# Fitting an antibody Fv to an acidic site on Tai4

A surface rich in aspartate and glutamate, with leucines scattered among them, asks a binder to cover nonpolar patches without stranding charged groups away from water. This site lies on a T6SS amidase immunity protein of the Tai4 family, from Alteromonadales. All structures and binding changes here are computed predictions, with none measured experimentally.

Target sequence: MGIKKLTILSCMCYLTSVMTHAHELDLMTEKKLFKNYALAICIASEYKELSISKDAGRALTGYREFGKLDLGVYRDAYALLEDWKSKPYLSQSGDPIKLARCIDFHNSPEIENLFLENNPCLDDTNWRDKSQFKVRCPLESSN

Starting Fv: VH: EVQLVESGGGLVQPGGSLRLSCAASGYTLSRHLTHWVRQAPGKGLEWIGGIHVGQGLKIFSPKFKGRFTISADTSKNTAYLQMNSLRAEDTAVYYCARNNGNQSFAYWGQGTLVTVSS VL: DIQMTQSPSSLSASVGDRVTITCRASSSSVVLRVHWYQQKPGKAPKLLIYSTSNLASGVPSRFSGSRSGTDFTLTISSLQPEDFATYYCQQRSNPYTFGQGTKVEIK

Predicted complex (target, then binder):
């Protein structure tokens, strides 16, 4: 009983194997991909001398490559980031709080409006793969 | 060929209501963002709001929220603008417009005139 | 709300003149792109320029658009008689707003 229970739990761990990041990217909506891109570019820029910056660089590449937005929109996100980097995010002691700036940036109205302005889900005539369109652009809570 | 035709304009008294229609042809309306824009005589363009049925999106200028509503009937390929509690300053030509892939207003109807006068 | 301020509000020019219309955004960090429309009396607006600098289909190459800072510019390199119209810029950060318009009159 105990050995069989442990074996079952071990098999469940092996059988349910951790989802790869590429698989998770395939399931993301266009909006989530872009907002995650915004977070990743901010981390990559704000922490440039640290290993997390290189990690964020790999992450942002995935979010961009799996998305359908025009390349110019990703450049526009960097333009918004440059403006946001000028905002004072300091503790009372004067220490920078770069993580808070990045969290607020990717949740910002500017990023939301940049996505809406360029939302590939609002004109489906440019989608070659209709099954991918359904995954990337599911119906929103409506009405 | 993409076409938009507004209808339902006319003379209405202050405090009245009116529903405008935007009949779309040459495309499936529910797969695109449809906007309403008005222009008072001799004045500029004013965005009212828009709807994308397929994505469950409604967006409005704060100025019109509460008095105007936007809807669509996908079986008729038609969008609607419901206008309530009309005032003299609502006198305008009302256009519907459709976005294209770059989110510009690439297609416009010819407009329908609404006159609010006693 | 984002305000788009056009200047001048009107102008008169001769056929062949270079005409420049400016649309200034109240915020440069939010307004990254504008669209330009031409409207002739009694007609619906017509898209001229989308995303700041791209010509819409069928628009003559004498029309061009650009940005510098918070200023977006529509240029007509050599004014033609058919260019008599009112021109509007539009920003697309929700809620969407138009400039108040610039009327171009031919001398």
């Amino acid at each position: 009983m105990g050995i069989k229970k442990l074996t079952i739990l071990s098999c469940m761990c092996y059988l349910t194997s951790v989802m790869t990041h590429a698989h998770e990217l395939d399931l993301m909506t266009e909006k989530k991909l872009f907002k995650n891109y915004a977070l990743a570019i901010c981390i990559a820029s704000e922490y440039k001398e640290l290993s997390i910056s290189k990690d964020a660089g790999r992450a942002l590449t995935g979010y961009r490559e799996f998305g359908k937005l025009d390349l110019g929109v990703y450049r526009d996100a960097y333009a918004l980031l440059e403006d946001w980097k000028s905002k004072p995010y300091l503790s009372q002691s004067g220490d920078p709080i770069k993580l808070a700036r990045c969290i607020d940036f990717h949740n910002s109205p500017e990023i939301e409006n940049l996505f809406l302005e360029n939302n590939p889900c609002l004109d489906d005539t440019n989608w070659r793969d209709k099954s991918q369109f359904k995954v990337r652009c599911p119906l929103e809570s409506s009405n | 060929e993409v076409q938009l035709v507004e209808s339902g304009g006319g003379l209405v008294q202050p405090g009245g209501s009116l529903r405008l229609s935007c009949a779309a042809s040459g495309y499936t309306l529910s797969r695109h963002l449809t906007h309403w824009v008005r222009q008072a005589p001799g004045k500029g363009l004013e965005w009212i709001g828009g709807i994308h049925v397929g994505q469950g999106l409604k967006i409005f200028s704060p100025k019109f929220k509460g008095r105007f509503t936007i809807s669509a009937d996908t079986s008729k390929n038609t969008a609607y603008l419901q206008m309530n509690s009309l005032r003299a300053e609502d006198t305008a030509v009302y256009y519907c417009a459709r976005n294209n892939g770059n989110q510009s207003f690439a297609y416009w109807g010819q407009g329908t005139l609404v006159t609010v006068s006693s | 709300d984002i305000q788009m301020t056009q200047s001048p509000s009107s102008l008169s020019a001769s056929v062949g003149d270079r005409v420049t219309i400016t649309c200034r955004a109240s915020s440069s960090s939010v307004v990254l792109r504008v669209h330009w429309y031409q409207q002739k009396p009694g007609k619906a607006p017509k898209l001229l320029i989308y995303s700041t600098s791209n010509l819409a289909s069928g628009v003559p190459s004498r029309f061009s658009g650009s940005r510098s800072g918070t200023d977006f510019t529509l240029t007509i390199s050599s004014l033609q008689p058919e260019d008599f119209a009112t021109y509007y810029c539009q920003q697309r950060s929700n809620p969407y707003t138009f400039g108040q318009g610039t009327k171009v009159e031919i001398k």

Binder residues are marked HC (heavy chain) or LC (light chain), and unmarked residues belong to the target. Numbering is sequential along each chain.

In the starting model, HC Arg31 and LC Arg33 form salt bridges with Asp124 and Asp76, respectively. CDR-H2 gathers around Leu122, while HC Gln103 and LC Arg92 lie against Glu117. Each candidate is built from and compared with the working design, the best so far.

## LC R33N

LC R33N is expected to reduce affinity sharply, so the starting design stays. LC Arg33 in CDR-L1 pairs with Asp76, whereas the mutant cannot be placed reliably on the target. Asparagine is shorter and neutral, and probably cannot replace that salt bridge.

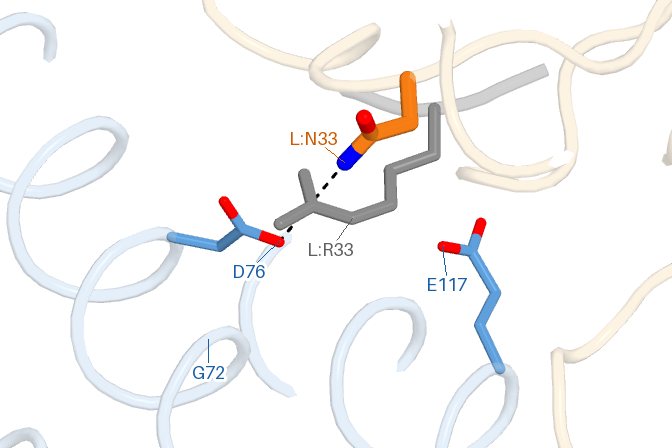
LC R33N near Gly72, Asp76 and Glu117, with the old side chain gray, the new one orange and target residues blue. In every panel, a dashed line is a polar contact in that particular model; only those that persist from model to model count as bonds in the text.

## HC N100K + LC V30I + LC N94R

The candidate with HC N100K + LC V30I + LC N94R is expected to be a stronger binder and becomes the working design. HC Lys100, like the asparagine before it, only grazes Asp123. LC Ile30 trades a faint contact with Glu110 for faint ones with Asn113 and Glu117. Where LC Asn94 rests on Leu116, LC Arg94 brushes Asn113, Leu116 and Leu122.

Elsewhere, LC Arg92 gains a salt bridge to Asp76 and LC Ser93 a hydrogen bond to Asn113, while HC Gln103 loses its bond to the Asn119 backbone and LC Ser29 leaves Asp83. Added positive charge plausibly suits this acidic surface, but no single mutation can be credited.

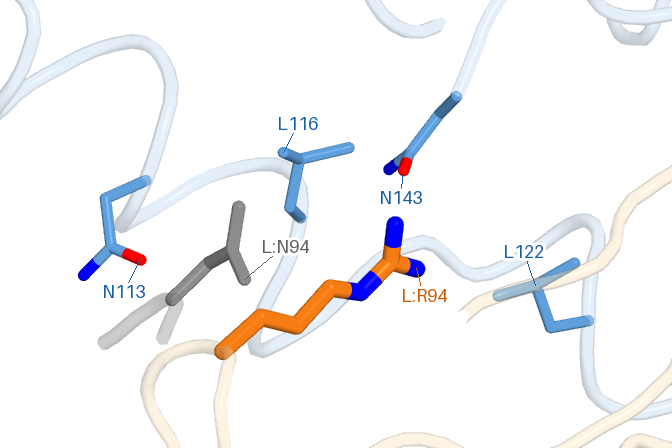
LC N94R with target Asn113, Leu116, Leu122 and Asn143.

## HC G56E

HC G56E is expected to enhance affinity and is carried forward. Glycine at this CDR-H2 position hardly reaches Leu139, while glutamate lies against it. The benefit may come from the side chain's methylene groups covering the leucine.

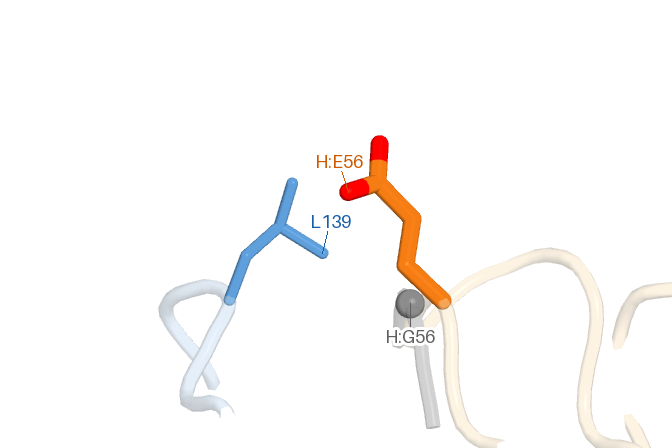
HC G56E beside target Leu139.

## LC R92G

A weaker binder is expected from LC R92G, which is set aside. LC Arg92 in CDR-L3 forms salt bridges with Asp76 and Glu117, and glycine retains only a trace of contact with Glu117. The LC Ser93 bond to Asn113 and the HC Leu57 contact with Asn143 also go. A new hydrogen bond from LC Arg33 to Asn118 apparently cannot compensate.

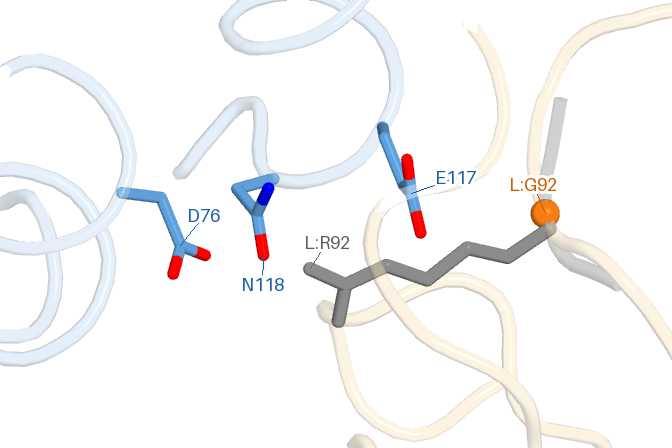
LC R92G with target Asp76, Glu117 and Asn118.

## LC R92H

LC R92H is expected to reduce affinity greatly and is not kept. Histidine, shorter and mostly neutral, loses both salt bridges and merely skims Glu117 and Asn118. LC Arg33 and LC Arg94 gain hydrogen bonds, but HC Glu56 leaves Leu139, HC Leu57 leaves Asn143 and LC Ser93 releases Asn113. A polar ring seems a poor substitute for arginine's reach and charge.

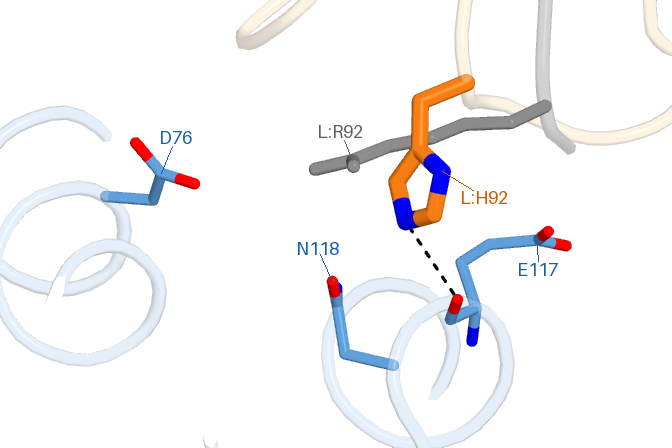
LC R92H with target Asp76, Glu117 and Asn118.

## LC I30F

With LC I30F, the candidate is expected to be a stronger binder and becomes the working design. Isoleucine only brushes Asn113 and Glu117, but phenylalanine settles against Pro109, Glu110 and Asn113. Its broad ring probably covers this helical patch better. HC His52 also gains a hydrogen bond to the Leu122 backbone, although HC His32 loosens from Asp123 and Asp124, and HC Gln55 loses its bond to the Cys137 backbone.

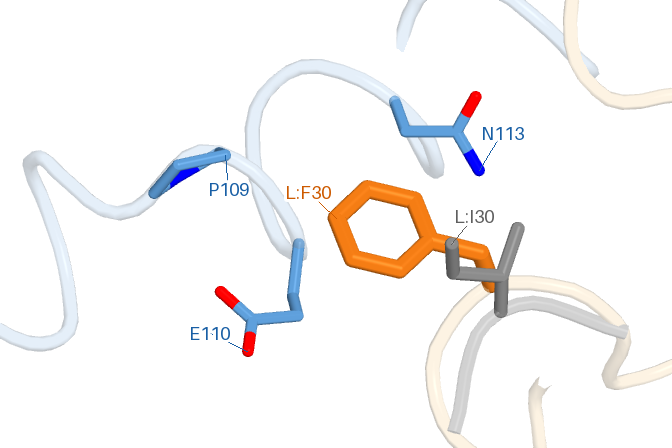
LC I30F with target Pro109, Glu110 and Asn113.

## HC L57Y + LC F30L + LC L32F

Together, HC L57Y + LC F30L + LC L32F are expected to give a much weaker binder, and none is retained. HC Tyr57 keeps the contact with Leu122, and LC Phe32 adds Leu114 to the existing Asp76 and Leu80 contacts. LC Leu30 holds Glu110 but gives up Pro109 and Asn113. That lost coverage may matter, as may the extra bulk elsewhere, but the effects cannot be separated.

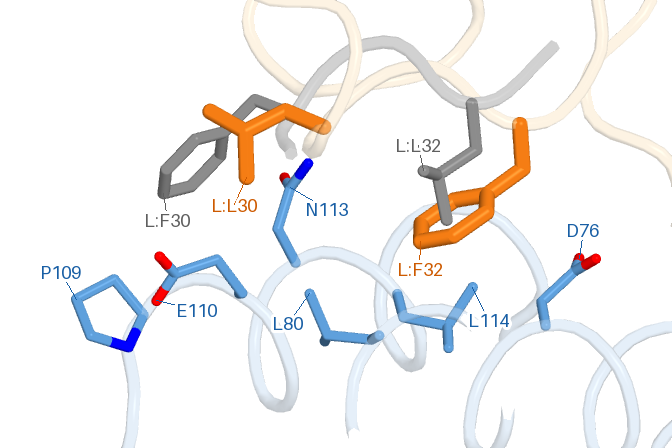
LC F30L + LC L32F with target Asp76, Leu80, Pro109, Glu110, Asn113 and Leu114.

## LC F30Y

LC F30Y is expected to leave affinity about unchanged, so phenylalanine stays. Tyrosine covers the same Pro109, Glu110 and Asn113 patch. Its backbone gains a hydrogen bond to Asn113, as does that of HC Gly101 to Asp123. The shared aromatic ring appears to matter more than the hydroxyl.

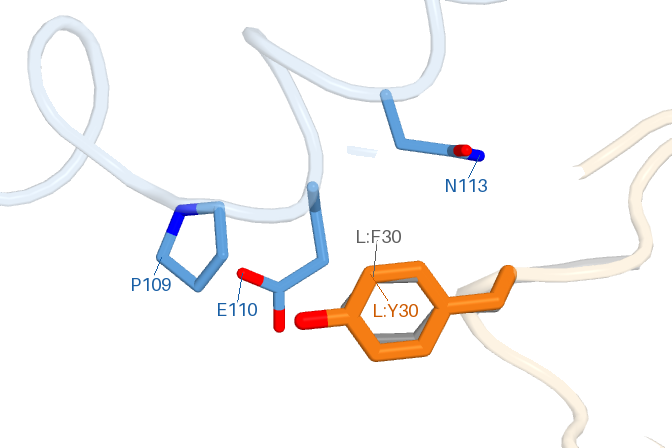
LC F30Y with target Pro109, Glu110 and Asn113.

## HC L57F + LC R92T + LC R94L

HC L57F + LC R92T + LC R94L is expected to reduce affinity severely and is discarded. In the working design, HC Leu57 rests on Leu122, LC Arg92 pairs with Glu117 and hydrogen-bonds to Asn118, and LC Arg94 makes only light contacts. The candidate has no dependable bound arrangement. Removing two positive charges near an acidic surface is a plausible cause, though no mutation is isolated.

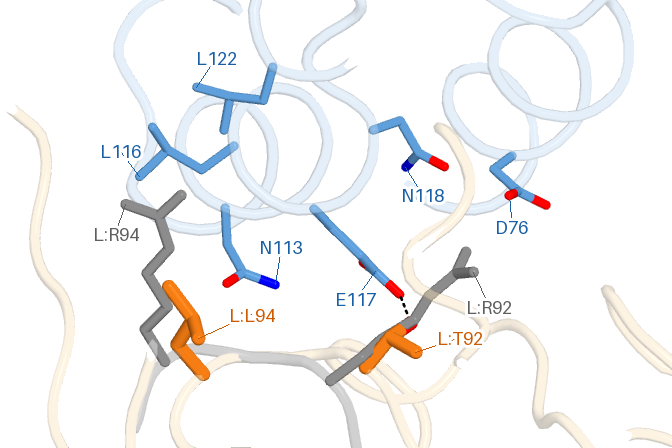
LC R92T + LC R94L with target Asp76, Asn113, Leu116, Glu117, Asn118 and Leu122.

## HC Q55I

Little change in affinity is expected from HC Q55I, and glutamine is retained. Isoleucine keeps the Leu122 contact, reaches Phe133 and Glu140, and forms a backbone-to-backbone hydrogen bond with Glu140. However, HC His52 loses its bond to Leu122 and HC Leu57 slips off that residue. These losses may offset the gains here and elsewhere.

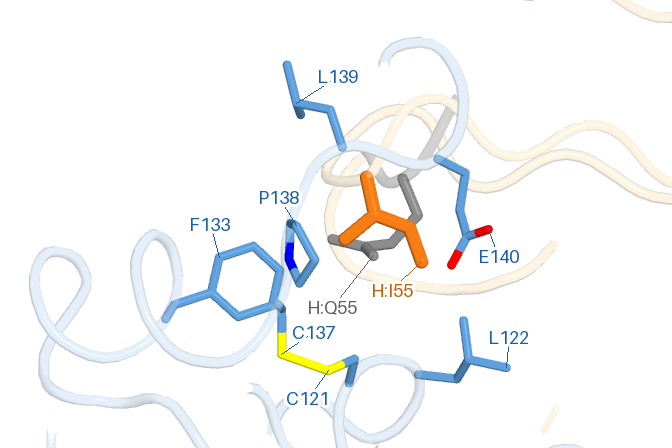
HC Q55I with target Cys121, Leu122, Phe133 and Cys137 through Glu140.

## LC L32Y

The LC L32Y candidate is expected to be a weaker binder and is dropped. Leucine sits against Asp76 and Leu80, whereas tyrosine lies on Ala79 and Leu80 and hydrogen-bonds to Asp83. In the heavy chain, bonds to Cys137 and Asp123 appear and one to Leu122 disappears. The larger side chain may fit less well beside Asp76, despite its new polar contact.

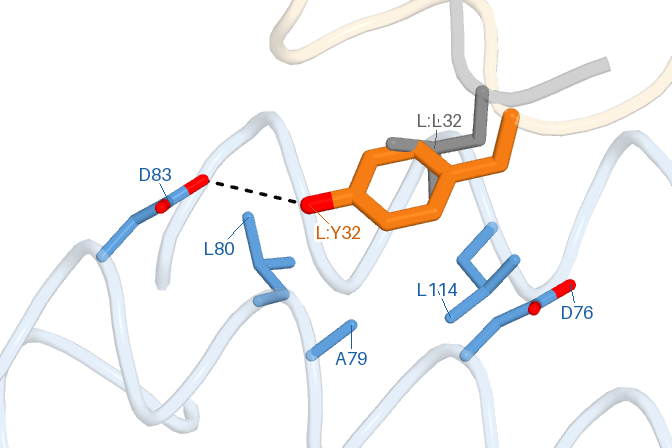
LC L32Y with target Asp76, Ala79, Leu80, Asp83 and Leu114.

## LC R94G

LC R94G is expected to reduce affinity steeply, so arginine stays. With glycine, the model finds no trustworthy placement on the target. The glancing contacts of LC Arg94 with Asn113, Leu116 and Leu122 do not explain so large an effect. Lost long-range attraction or a floppier CDR-L3 might.

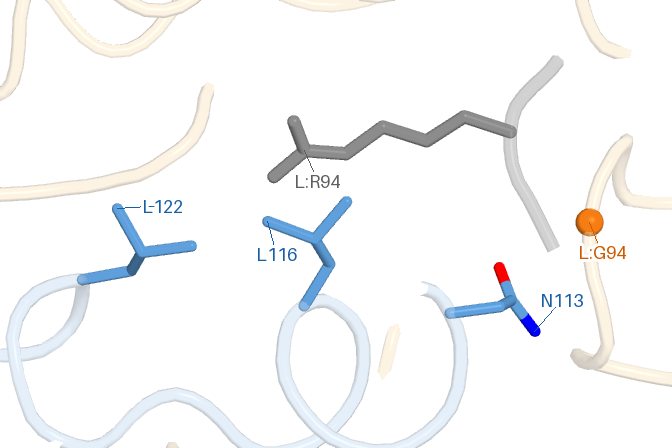
LC R94G with target Asn113, Leu116 and Leu122.

## LC R94P

A far weaker binder is expected with LC R94P, which is rejected. Arginine's light contacts give way to no lasting contact at all, and the Fv shifts on the target. HC His52 and HC Gln103 lose their hydrogen bonds to the backbones of Leu122 and Glu117, respectively. Proline removes the charge and may also distort the loop.

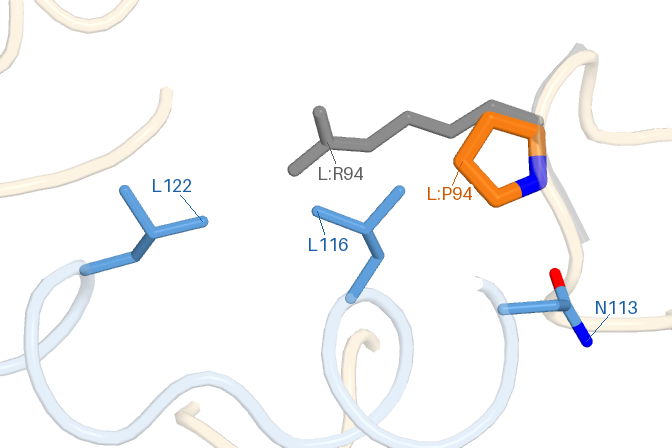
LC R94P with target Asn113, Leu116 and Leu122.

## HC R31K + HC L57I + LC R94N

The combination HC R31K + HC L57I + LC R94N is expected to reduce affinity greatly and is not adopted. HC Lys31 touches Asp124 without arginine's salt bridge, HC Ile57 largely withdraws from Leu122, and LC Asn94 keeps only a faint contact with Asn113. Any of these could contribute, and a new bond from the HC Gly101 backbone to Asp123 does not appear to compensate.

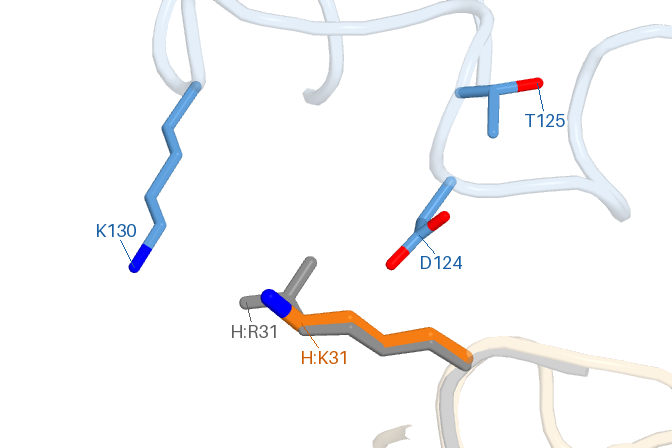
HC R31K with target Asp124, Thr125 and Lys130.

## HC H32F

HC H32F is expected to enhance affinity and joins the working design. Histidine at this CDR-H1 position only skirts Leu122, Asp123 and Thr125, while phenylalanine lies along Asp123, Asp124 and Thr125. The backbones of HC Arg31 and HC Gly101 gain hydrogen bonds to Asp124 and Asp123, respectively, though HC Gln103 loses one to Glu117. The larger, nonpolar ring probably seats the loop more snugly.

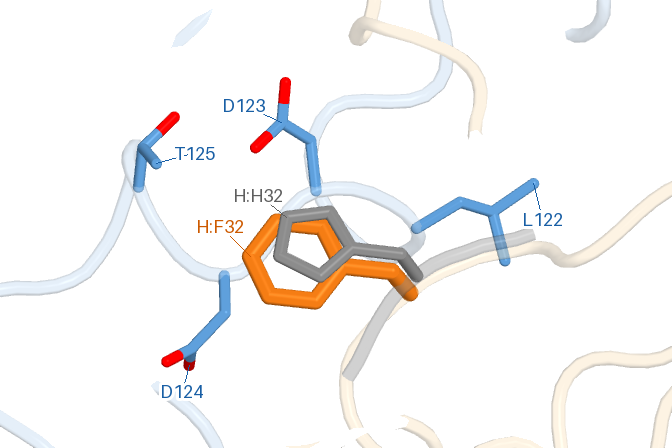
HC H32F with target Leu122, Asp123, Asp124 and Thr125.

## HC N99R

With HC N99R, a weaker binder is expected, and the working design stands. Asparagine in CDR-H3 scarcely meets Leu122. Arginine hydrogen-bonds to the Glu117 backbone, but HC Gln103 loses its hold on Glu117. The added charge finds no salt bridge, and its bulk may displace a useful neighbor.

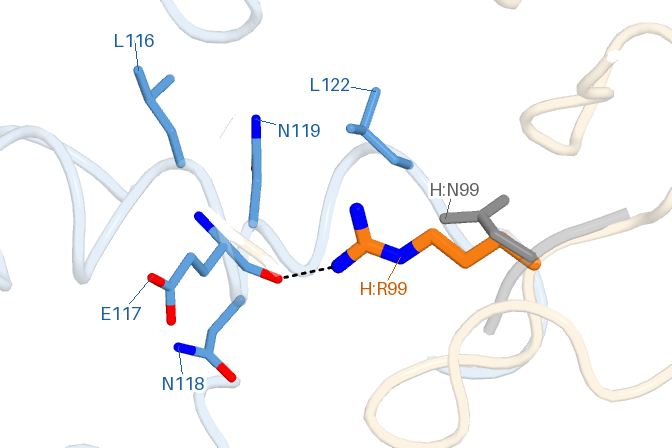
HC N99R with target Leu116, Glu117, Asn118, Asn119 and Leu122.

## HC R31N + HC G54Q + HC N99D

HC R31N + HC G54Q + HC N99D is expected to reduce affinity and is left out. HC Asn31 still touches Asp124 but lacks the salt bridge and backbone bond. HC Gln54 reaches Phe133 where glycine only grazes Leu139, and HC Asp99 loses the faint Leu122 contact. HC Phe32 also leaves Asp123 and Thr125, and HC Gly101 releases Asp123. A looser CDR-H1 and a more negative binder are both possible causes.

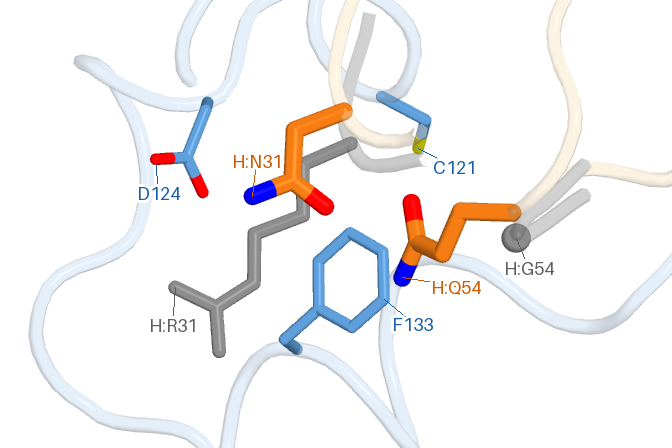
HC R31N + HC G54Q with target Cys121, Asp124 and Phe133.

## The resulting design

The best design overall carries HC H32F + HC G56E + HC N100K + LC V30F + LC N94R and is expected to be a much stronger binder than the starting Fv. Its interface is predicted with confidence.

Final Fv: VH: EVQLVESGGGLVQPGGSLRLSCAASGYTLSRFLTHWVRQAPGKGLEWIGGIHVGQELKIFSPKFKGRFTISADTSKNTAYLQMNSLRAEDTAVYYCARNKGNQSFAYWGQGTLVTVSS VL: DIQMTQSPSSLSASVGDRVTITCRASSSSFVLRVHWYQQKPGKAPKLLIYSTSNLASGVPSRFSGSRSGTDFTLTISSLQPEDFATYYCQQRSRPYTFGQGTKVEIK

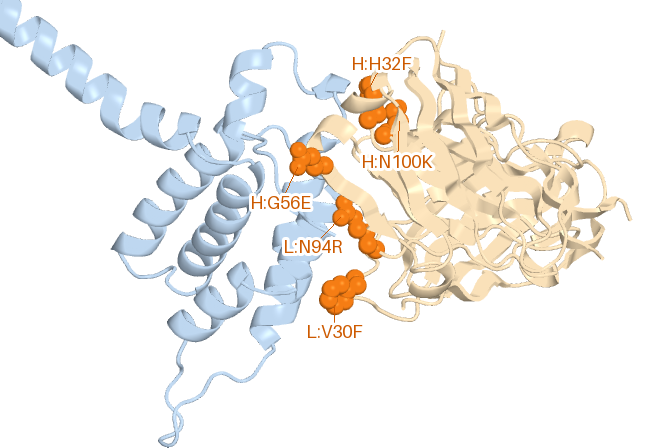
The final complex, with the target pale blue, the binder pale orange and side chains that differ from the start as orange spheres.

## What this target wants from a binder

The predictions favor arginines that reach particular carboxylates: LC Arg33 at Asp76 and LC Arg92 at Glu117. HC Arg31 at Asp124 fits the pattern, although it is only changed alongside other mutations. LC Arg94 is also favored, for reasons its sparse contacts leave unclear.

Around these charges, the models prefer close packing: phenylalanine or tyrosine at LC position 30 over Pro109, Glu110 and Asn113, phenylalanine at HC position 32 along Asp123 to Thr125, and glutamate over glycine at HC position 56 beside Leu139. Leucine remains the supported choice at LC position 32 and, less directly, at HC position 57, while HC position 55 accepts glutamine or isoleucine.

The predictions argue against short or neutral replacements for the salt-bridging arginines, glycine or proline at LC position 94, tyrosine at LC position 32 and arginine at HC position 99. Even on this acidic site, the predicted value of an extra positive charge or hydrogen bond depends on where it sits and what it displaces.